Replacements in a nanobody against the ribosomal silencing factor RsfS

The starting design is a nanobody (VHH) that sits with all three CDR loops against RsfS from a Chloroflexota bacterium. Every complex here is a model, so the structures and binding outcomes are predictions rather than measurements.

Target sequence: MSTNSELNNSDLLLNANIDIAHNAVDILADRQVSDIVLLDLTELSAFADYFVIGTVDNIRQARAVIDSIQKNLQINGTRIRPEGDPESGWVLMDTQDGLIIHLFSLDTRYHYDLEGLWSHGKEIVRVQ

Starting nanobody: QVQLQESGGGLVQAGGSLRLSCAASGTTISNRVMGWYRQAPGKQREWVAGINSYGNTDYADFVKGRFTISRDNAKNTVFLQMNSLKPEDTAVYYCNRNIYGGKGSDGPWGKGTQVTVSS

Co-folded model of the target and the binder:
């Protein structure tokens, strides 16, 4: 919460959105996801405020990350439904509150180059 | 109890304009990605426009240049300004969360507001 009393309720709620994005980064990092990036899309996308993108080494890690996100990410009443498939190398988790989490295998991450597609978005965080 | 209330629909002649409103109660939508959807009789519901939490927008090709989505976070409300209306715009219009790829969320859905455009 901001200590500045001049912030309105809308600004406080948007600050919570970025906090949720940072929490997602932490969950991925705790599960040893590599090359985690938080991208700011707030001026670029009508479908999302932020992307969190990370690389998983194998299907078991991907499933553990999905489970951890579903159990531990504190989002307001929203049920996360993963799209895609760990076996395909790309899983998408839309929180429906502006954050979309992408889990890639390394090869699939390079192939689709989602970061390049959104290269004019500001990189807020990168965790190797 | 979460409820989305669409309003502003009506009967209008082709070429006319309407402004739709989506007010939320029981939840805050100011920090959410929101969208407008429509469903004509016998057809599937389709995405019309979206707006992220920060005001960035996009539109389906069939309304681009004619419709404008906006939000007033202080009023917990999203709007759809519809200009140059055509008979094919006739549908029930709904607001809901804007899902990645333009699909609607699982819910909740309001009752919608009827827009009827006469030729």
């Amino acid at each position: 919460m901001s200590t500045n009393s001049e912030l309105n309720n809308s600004d406080l709620l948007l600050n919570a959105n970025i906090d949720i994005a940072h929490n997602a980064v932490d969950i991925l990092a705790d599960r040893q996801v590599s090359d985690i990036v938080l991208l700011d899309l707030t001026e670029l996308s009508a479908f999302a405020d932020y992307f969190v993108i990370g690389t998983v080494d194998n299907i078991r890690q991907a499933r553990a990350v999905i489970d951890s996100i579903q159990k531990n990410l504190q989002i307001n009443g929203t049920r996360i439904r993963p799209e895609g498939d760990p076996e395909s190398g790309w899983v998408l988790m839309d929180t429906q509150d502006g954050l979309i989490i992408h889990l890639f295998s390394l090869d699939t991450r390079y192939h689709y180059d989602l970061e390049g597609l959104w290269s004019h978005g500001k990189e807020i965080v990168r965790v190797q | 109890q979460v409820q989305l209330q669409e309003s502003g629909g009506g009967l209008v002649q082709a070429g006319g304009s309407l402004r739709l409103s989506c007010a939320a109660s029981g939840t805050t939508i100011s920090n959410r990605v929101m969208g407008w959807y429509r469903q004509a009789p016998g057809k599937q519901r389709e995405w019309v426009a979206g707006i992220n939490s920060y005001g960035n927008t996009d539109y389906a090709d069939f309304v681009k240049g004619r419709f404008t989505i906006s939000r007033d976070n202080a009023k917990n409300t999203v709007f759809l300004q519809m200009n140059s209306l055509k008979p094919e715009d006739t549908a029930v219009y709904y607001c809901n969360r804007n899902i990645y790829g333009g699909k609607g969320s699982d819910g909740p859905w309001g009752k919608g507001t009827q827009v009827t455009v006469s030729s």

Numbering runs sequentially along each chain, not by an antibody scheme. CDR1 meets the target's Leu13, Asn17 and Asp97, while CDR2 follows the target loop from Thr42 to Asp49. CDR3 places Tyr100 against the target's hydrophobic Phe51, Leu92 and Ile100. All replacements are in the binder, and each mutant is made from and compared with the parent, the best design so far.

1. The first mutant combines Tyr54Asn and Gly102Tyr. Tyr54 in CDR2 lies against target Leu14, Thr42, Asp49 and Tyr50, hydrogen bonding to the last, while Gly102 in CDR3 grazes target Phe47. With this pair, predicted binding weakens sharply. No reliable pose emerges, and the effect of removing one ring cannot be separated from that of adding another.

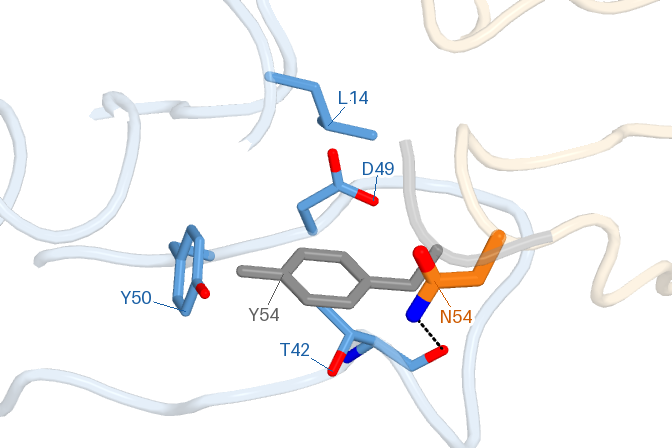
Tyr54Asn beside target Leu14, Thr42, Asp49 and Tyr50, with the old side chain gray, the new one orange and target residues blue. In every panel, a dashed line is a polar contact in that particular model; the text counts only contacts that most of the models share.

2. Next come Ser30Thr, Gly50Lys and Ser53Thr. Ser30 in CDR1 brushes target Ser10, Leu13 and Leu14. In CDR2, Gly50 just reaches target Ala46, and Ser53 hydrogen bonds to target Asp49 through both backbone and side chain. Our model suggests that the combination greatly hinders recognition. The binder has no dependable placement. Each replacement adds bulk, so crowding is plausible, though its source is unclear.

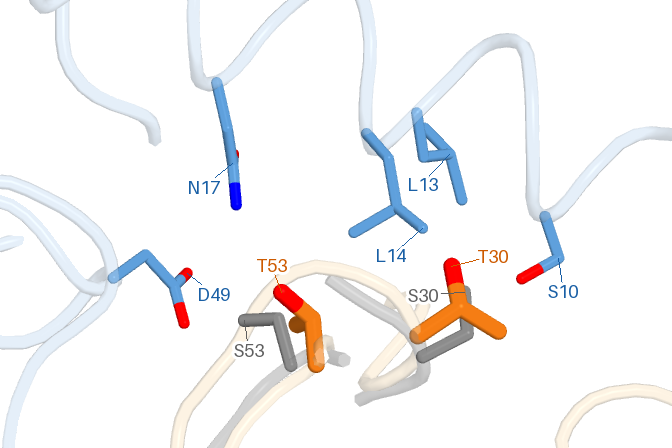
Ser53Thr and Ser30Thr, overlaid on the parent's pose, near target Ser10, Leu13, Leu14 and Asp49.

3. Tyr54Ile replaces the ring next to target Thr42 and Tyr50, and Asp106Asn neutralizes a CDR3 residue that forms a salt bridge with target Arg81. This mutant is predicted to be strongly affinity-lowering. Its pose is unresolved. Isoleucine offers no side-chain hydrogen bond and asparagine no charge, but neither loss is isolated here.

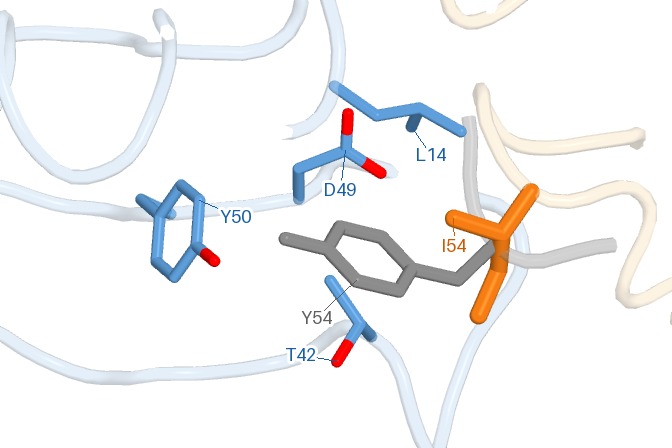
Tyr54Ile among target Leu14, Thr42, Asp49 and Tyr50.

4. Gly102Ile alone changes the CDR3 glycine that skims target Phe47. In the modelled complex, it is a heavily affinity-reducing change. No trustworthy pose remains. A bulky, branched hydrophobic side chain may not fit here, or may disfavor the shape the loop needs.

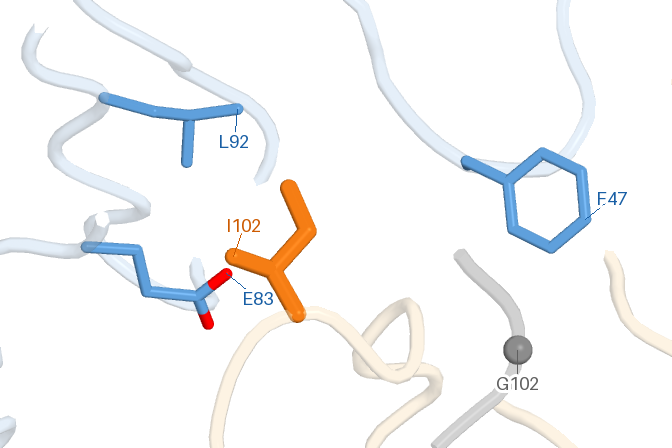
Gly102Ile, overlaid on the parent's pose, near target Phe47, Glu83 and Leu92.

5. Arg32Lys alters the CDR1 residue that forms a salt bridge with target Asp97. Its predicted effect on binding is an improvement. Lysine keeps the bridge and also packs against Asp97, so its slimmer tip may deliver the same charge with a better fit. This mutant becomes the parent.

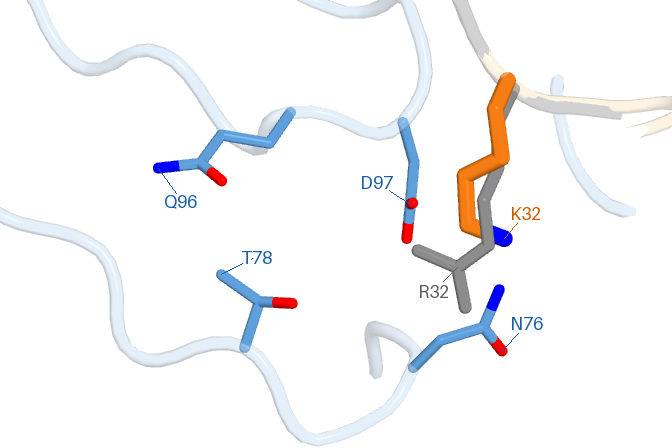
Arg32Lys with target Asn76, Thr78, Gln96 and Asp97.

6. Asn31Val replaces a CDR1 residue that rests on target Leu13 and hydrogen bonds to target Asn17 through backbone and side chain. The computed binding verdict: worsened. Valine makes only a glancing contact with target Ser10, and new packing between binder Asp106 and target Arg81 does not compensate. Losing the polar attachment to Asn17 is the likely cost.

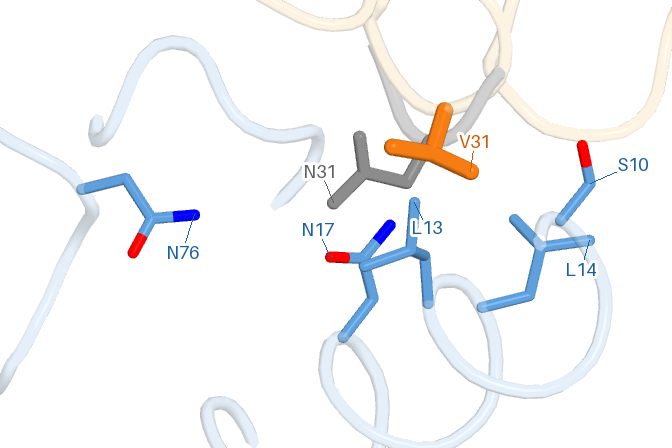
Asn31Val near target Ser10, Leu13, Leu14 and Asn17.

7. Tyr54Gln and Asp58Val both fall in CDR2, where Tyr54 contacts target Leu14, Thr42, Asp49 and Tyr50, and Asp58 lightly touches target Ala46. With these replacements, predicted binding falls steeply. The model cannot settle on a pose, so contacts do not reveal which one matters.

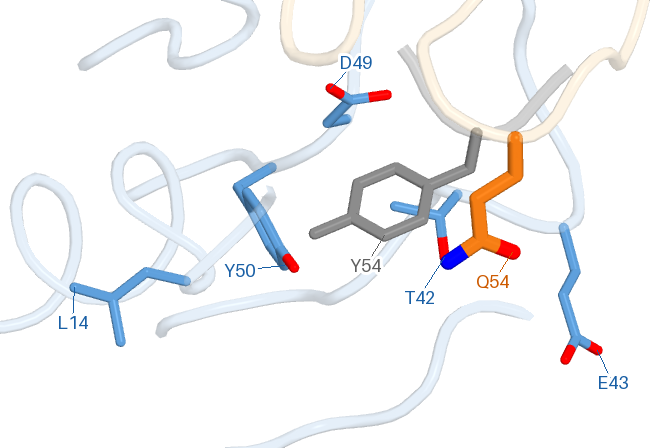
Tyr54Gln beside target Leu14, Thr42, Asp49 and Tyr50.

8. This mutant carries Lys32Asn, Val33Ile and Tyr100Phe. In CDR1, Lys32 pairs with target Asp97 and Val33 leans on target Phe47. Tyr100 sits against target Phe51, Leu92 and Ile100, its backbone bonded to target Asp94. Our model suggests that the trio severely hinders recognition. No convincing pose is found. Removing the charge at 32 is a reasonable suspect, but the larger isoleucine or missing hydroxyl could also contribute.

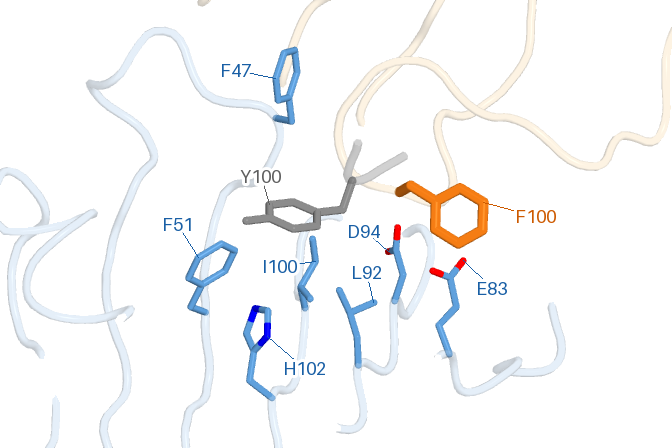
Tyr100Phe among target Phe47, Phe51, Leu92, Asp94 and Ile100.

9. Arg97His and Tyr100Trp both change CDR3. Arg97 hydrogen bonds to target Thr78 and Gln96, and Tyr100 covers the target's hydrophobic patch around Leu92. The pair is predicted to be affinity-preserving. Histidine retains only packing against Gln96. Tryptophan keeps the patch and reaches target Phe47 and Trp118, though the backbone bond to target Asp94 disappears. Broader packing may offset the lost hydrogen bonds. The parent stays.

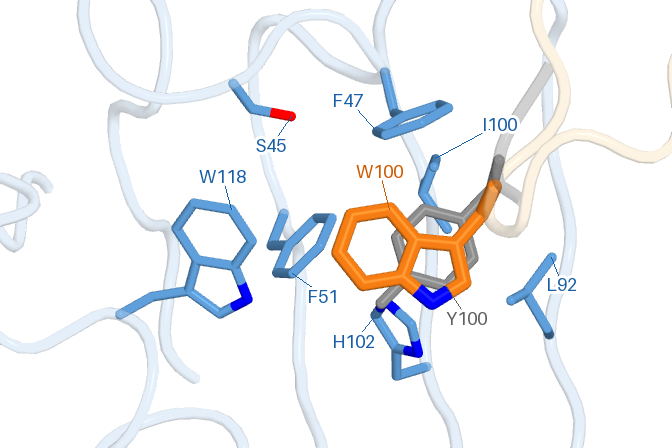
Tyr100Trp with target Phe47, Phe51, Leu92, Ile100 and Trp118.

10. Gly102Asp puts an acid at the position that grazes target Phe47. In the modelled complex, this is an affinity-neutral change, and it is not kept. The new residue's backbone hydrogen bonds to target Glu83. Since aspartate is tolerated where isoleucine is not, the position seems to accept a short polar side chain.

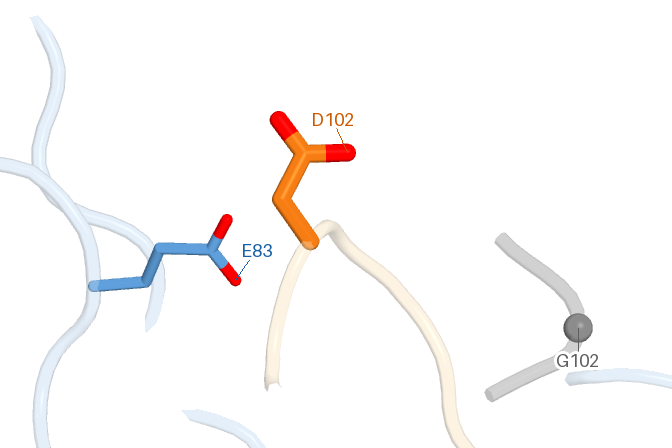
Gly102Asp near target Glu83, with the parent overlaid on the mutant's pose.

11. Asn56Phe comes with Ile99Arg. Asn56 in CDR2 lies along target Glu43, Leu44 and Ser45, bonding to the backbone of the latter two, while Ile99 in CDR3 rests against target Asp94 and Gln96. The predicted effect on binding is a gain. Phenylalanine trades those bonds for packing that extends to target Ala46, and arginine forms a salt bridge with target Glu83. Binder Ser53 and Tyr54 also pick up target Asn15, with Tyr54 leaving Leu14, and binder Asn73 bonds to target Asp11. Either the broad ring or the charge pairing could explain the gain. This is the new parent.

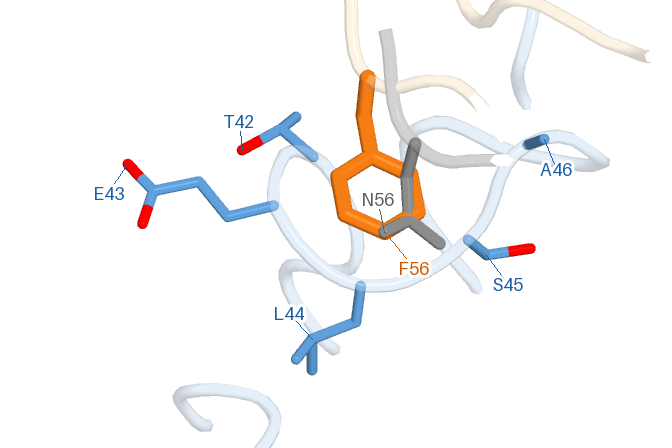
Asn56Phe along target Glu43, Leu44, Ser45 and Ala46.

12. Phe56Arg and Arg99Leu replace the ring lying along target Glu43 to Ala46 and the arginine paired with target Glu83. The modelled binding verdict: worsened. Arg56 no longer reaches Ala46, and Leu99 sits against target Asp94 and Gln96 much as isoleucine does. The recent contacts with target Asn15 and Asp11 also vanish. This suggests that the ring, the salt bridge or both are useful.

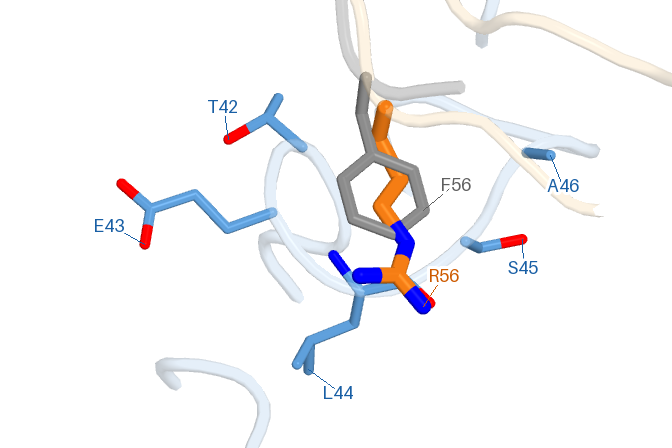
Phe56Arg along target Glu43, Leu44, Ser45 and Ala46.

13. Asp58Gly removes a CDR2 side chain with only a marginal contact to target Ala46. With this replacement, predicted binding weakens. The marginal contact persists and binder Lys103 gains a salt bridge to target Glu83, but binder Phe56 leaves Ala46, and the hydrogen bonds to target Asn15 and Asp11 go. Glycine may loosen CDR2, implying an indirect role for Asp58.

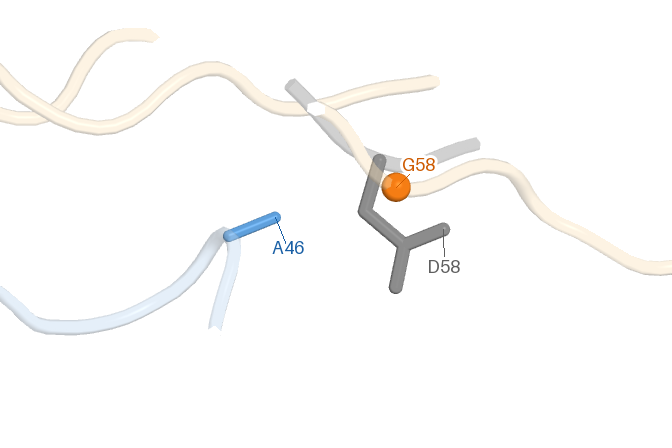
Asp58Gly next to target Ala46.

14. Ser30Pro changes a CDR1 residue that now just brushes target Asp11. Our model suggests that it hardly affects recognition. Proline packs against target Ser10 and Leu13, and other binder residues regain Leu13 and Leu14, while contacts with target Asn15 and a bond to Asp11 are lost. This looks like an even exchange, and the parent stays.

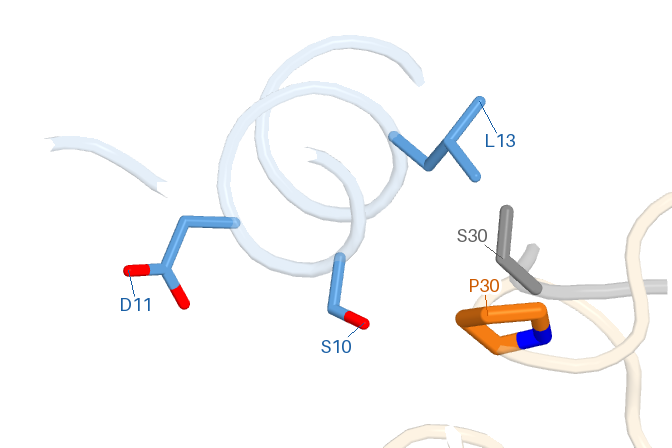
Ser30Pro with target Ser10, Asp11 and Leu13.

15. Gly102Ser adds a small hydroxyl side chain at the edge of target Phe47. The mutant is predicted to preserve affinity and is not carried forward. Serine hydrogen bonds to target Glu83, while binder Asn73 loses its bond to target Asp11. Again, a short polar residue appears to fit without net benefit.

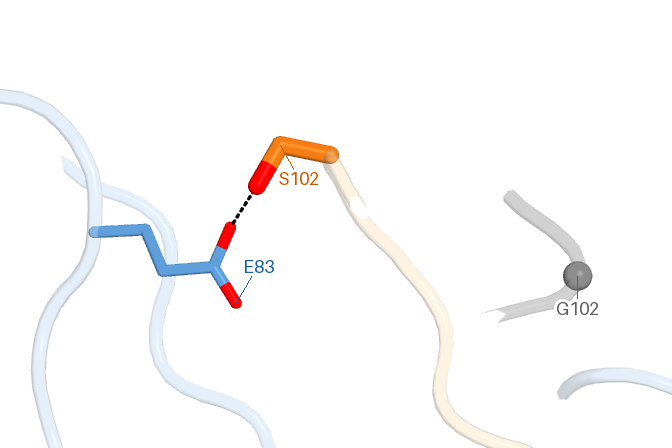
Gly102Ser near target Glu83, with the parent overlaid on the mutant's pose.

16. Asp106Ser removes the CDR3 acid paired with target Arg81. In the modelled complex, the change is affinity-neutral, so the parent remains. Serine makes no lasting contact with the target. The bridge apparently contributes little, perhaps because water competes for both charges.

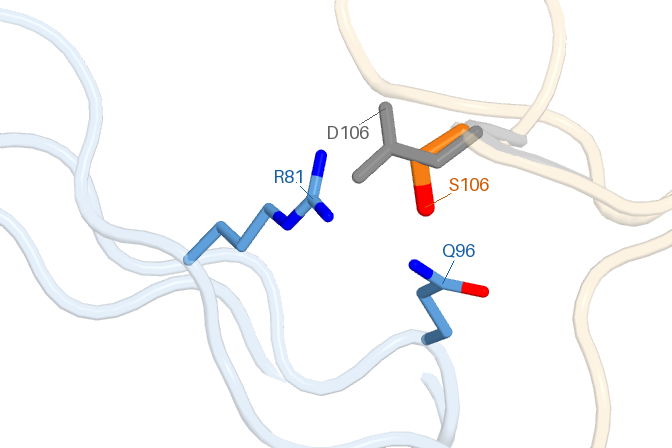
Asp106Ser near target Arg81 and Gln96.

17. Ser30Arg, Tyr54Asn and Arg97His span all three CDRs. Ser30 skims target Asp11, Tyr54 contacts target Asn15, Thr42, Asp49 and Tyr50, and Arg97 rests on target Gln96. The predicted effect on binding is an improvement. Arg30 forms a salt bridge with Asp11, Asn54 bonds to the Thr42 backbone, and His97 bonds to target Asp94 while keeping Gln96. Binder Asn31 and Lys32 add bonds to target Asp97 and Gln96, although binder Ser53 and Asn73 lose theirs to Asn15 and Asp11. The new polar pairings plausibly help, but none is isolated. All three replacements are kept. Tyr54 is evidently dispensable here, which makes Gly102Tyr the likelier problem in the first mutant, although the parents differ.

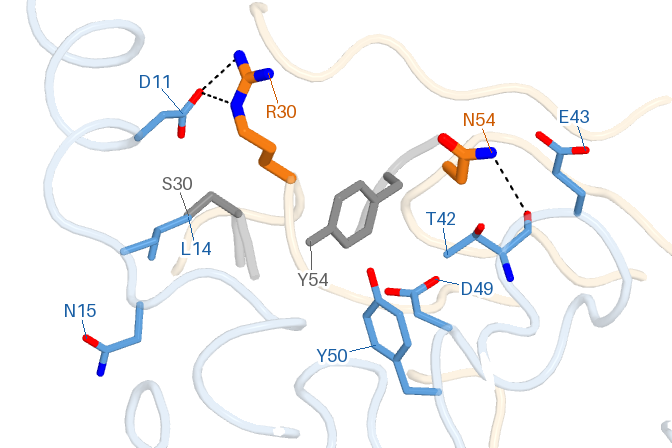
Tyr54Asn and Ser30Arg with target Asp11, Asn15, Thr42, Asp49 and Tyr50.

That last mutant is the best design overall, with a confidently modelled interface and much better predicted binding than the start. It carries Ser30Arg, Arg32Lys, Tyr54Asn, Asn56Phe, Arg97His and Ile99Arg.

Final nanobody: QVQLQESGGGLVQAGGSLRLSCAASGTTIRNKVMGWYRQAPGKQREWVAGINSNGFTDYADFVKGRFTISRDNAKNTVFLQMNSLKPEDTAVYYCNHNRYGGKGSDGPWGKGTQVTVSS

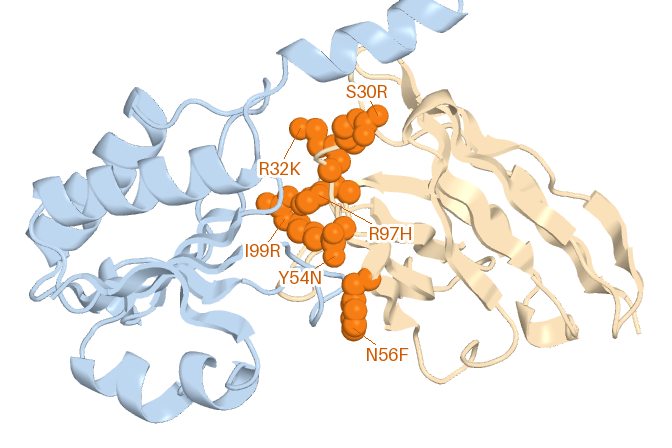
The final complex, with the target pale blue, the binder pale orange and side chains that differ from the start as orange spheres.

The predictions favor a binder that meets this target's acidic residues with positive charge: Lys32 for target Asp97, Arg30 for Asp11 and Arg99 for Glu83. Only the lysine's benefit is shown on its own. They also favor polar partners, with Asn31 facing target Asn17, Ser53 facing Asp49 and His97 facing Asp94. Binder Asn52, Asn54 and Asn98 hydrogen bond to the backbone of the target's Thr42 to Ala46 stretch.

For packing, the models favor Phe56 along that same loop, binder Val33 and Trp47 against target Phe47, and an aromatic residue at 100 over target Phe51, Leu92 and Ile100. Binder positions 102 and 106 appear to tolerate serine without gaining from it. The predictions argue against bulky hydrophobic residues at 102, valine at 31 and glycine at 58, and, less certainly, against giving up the positive charges at 32 and 99.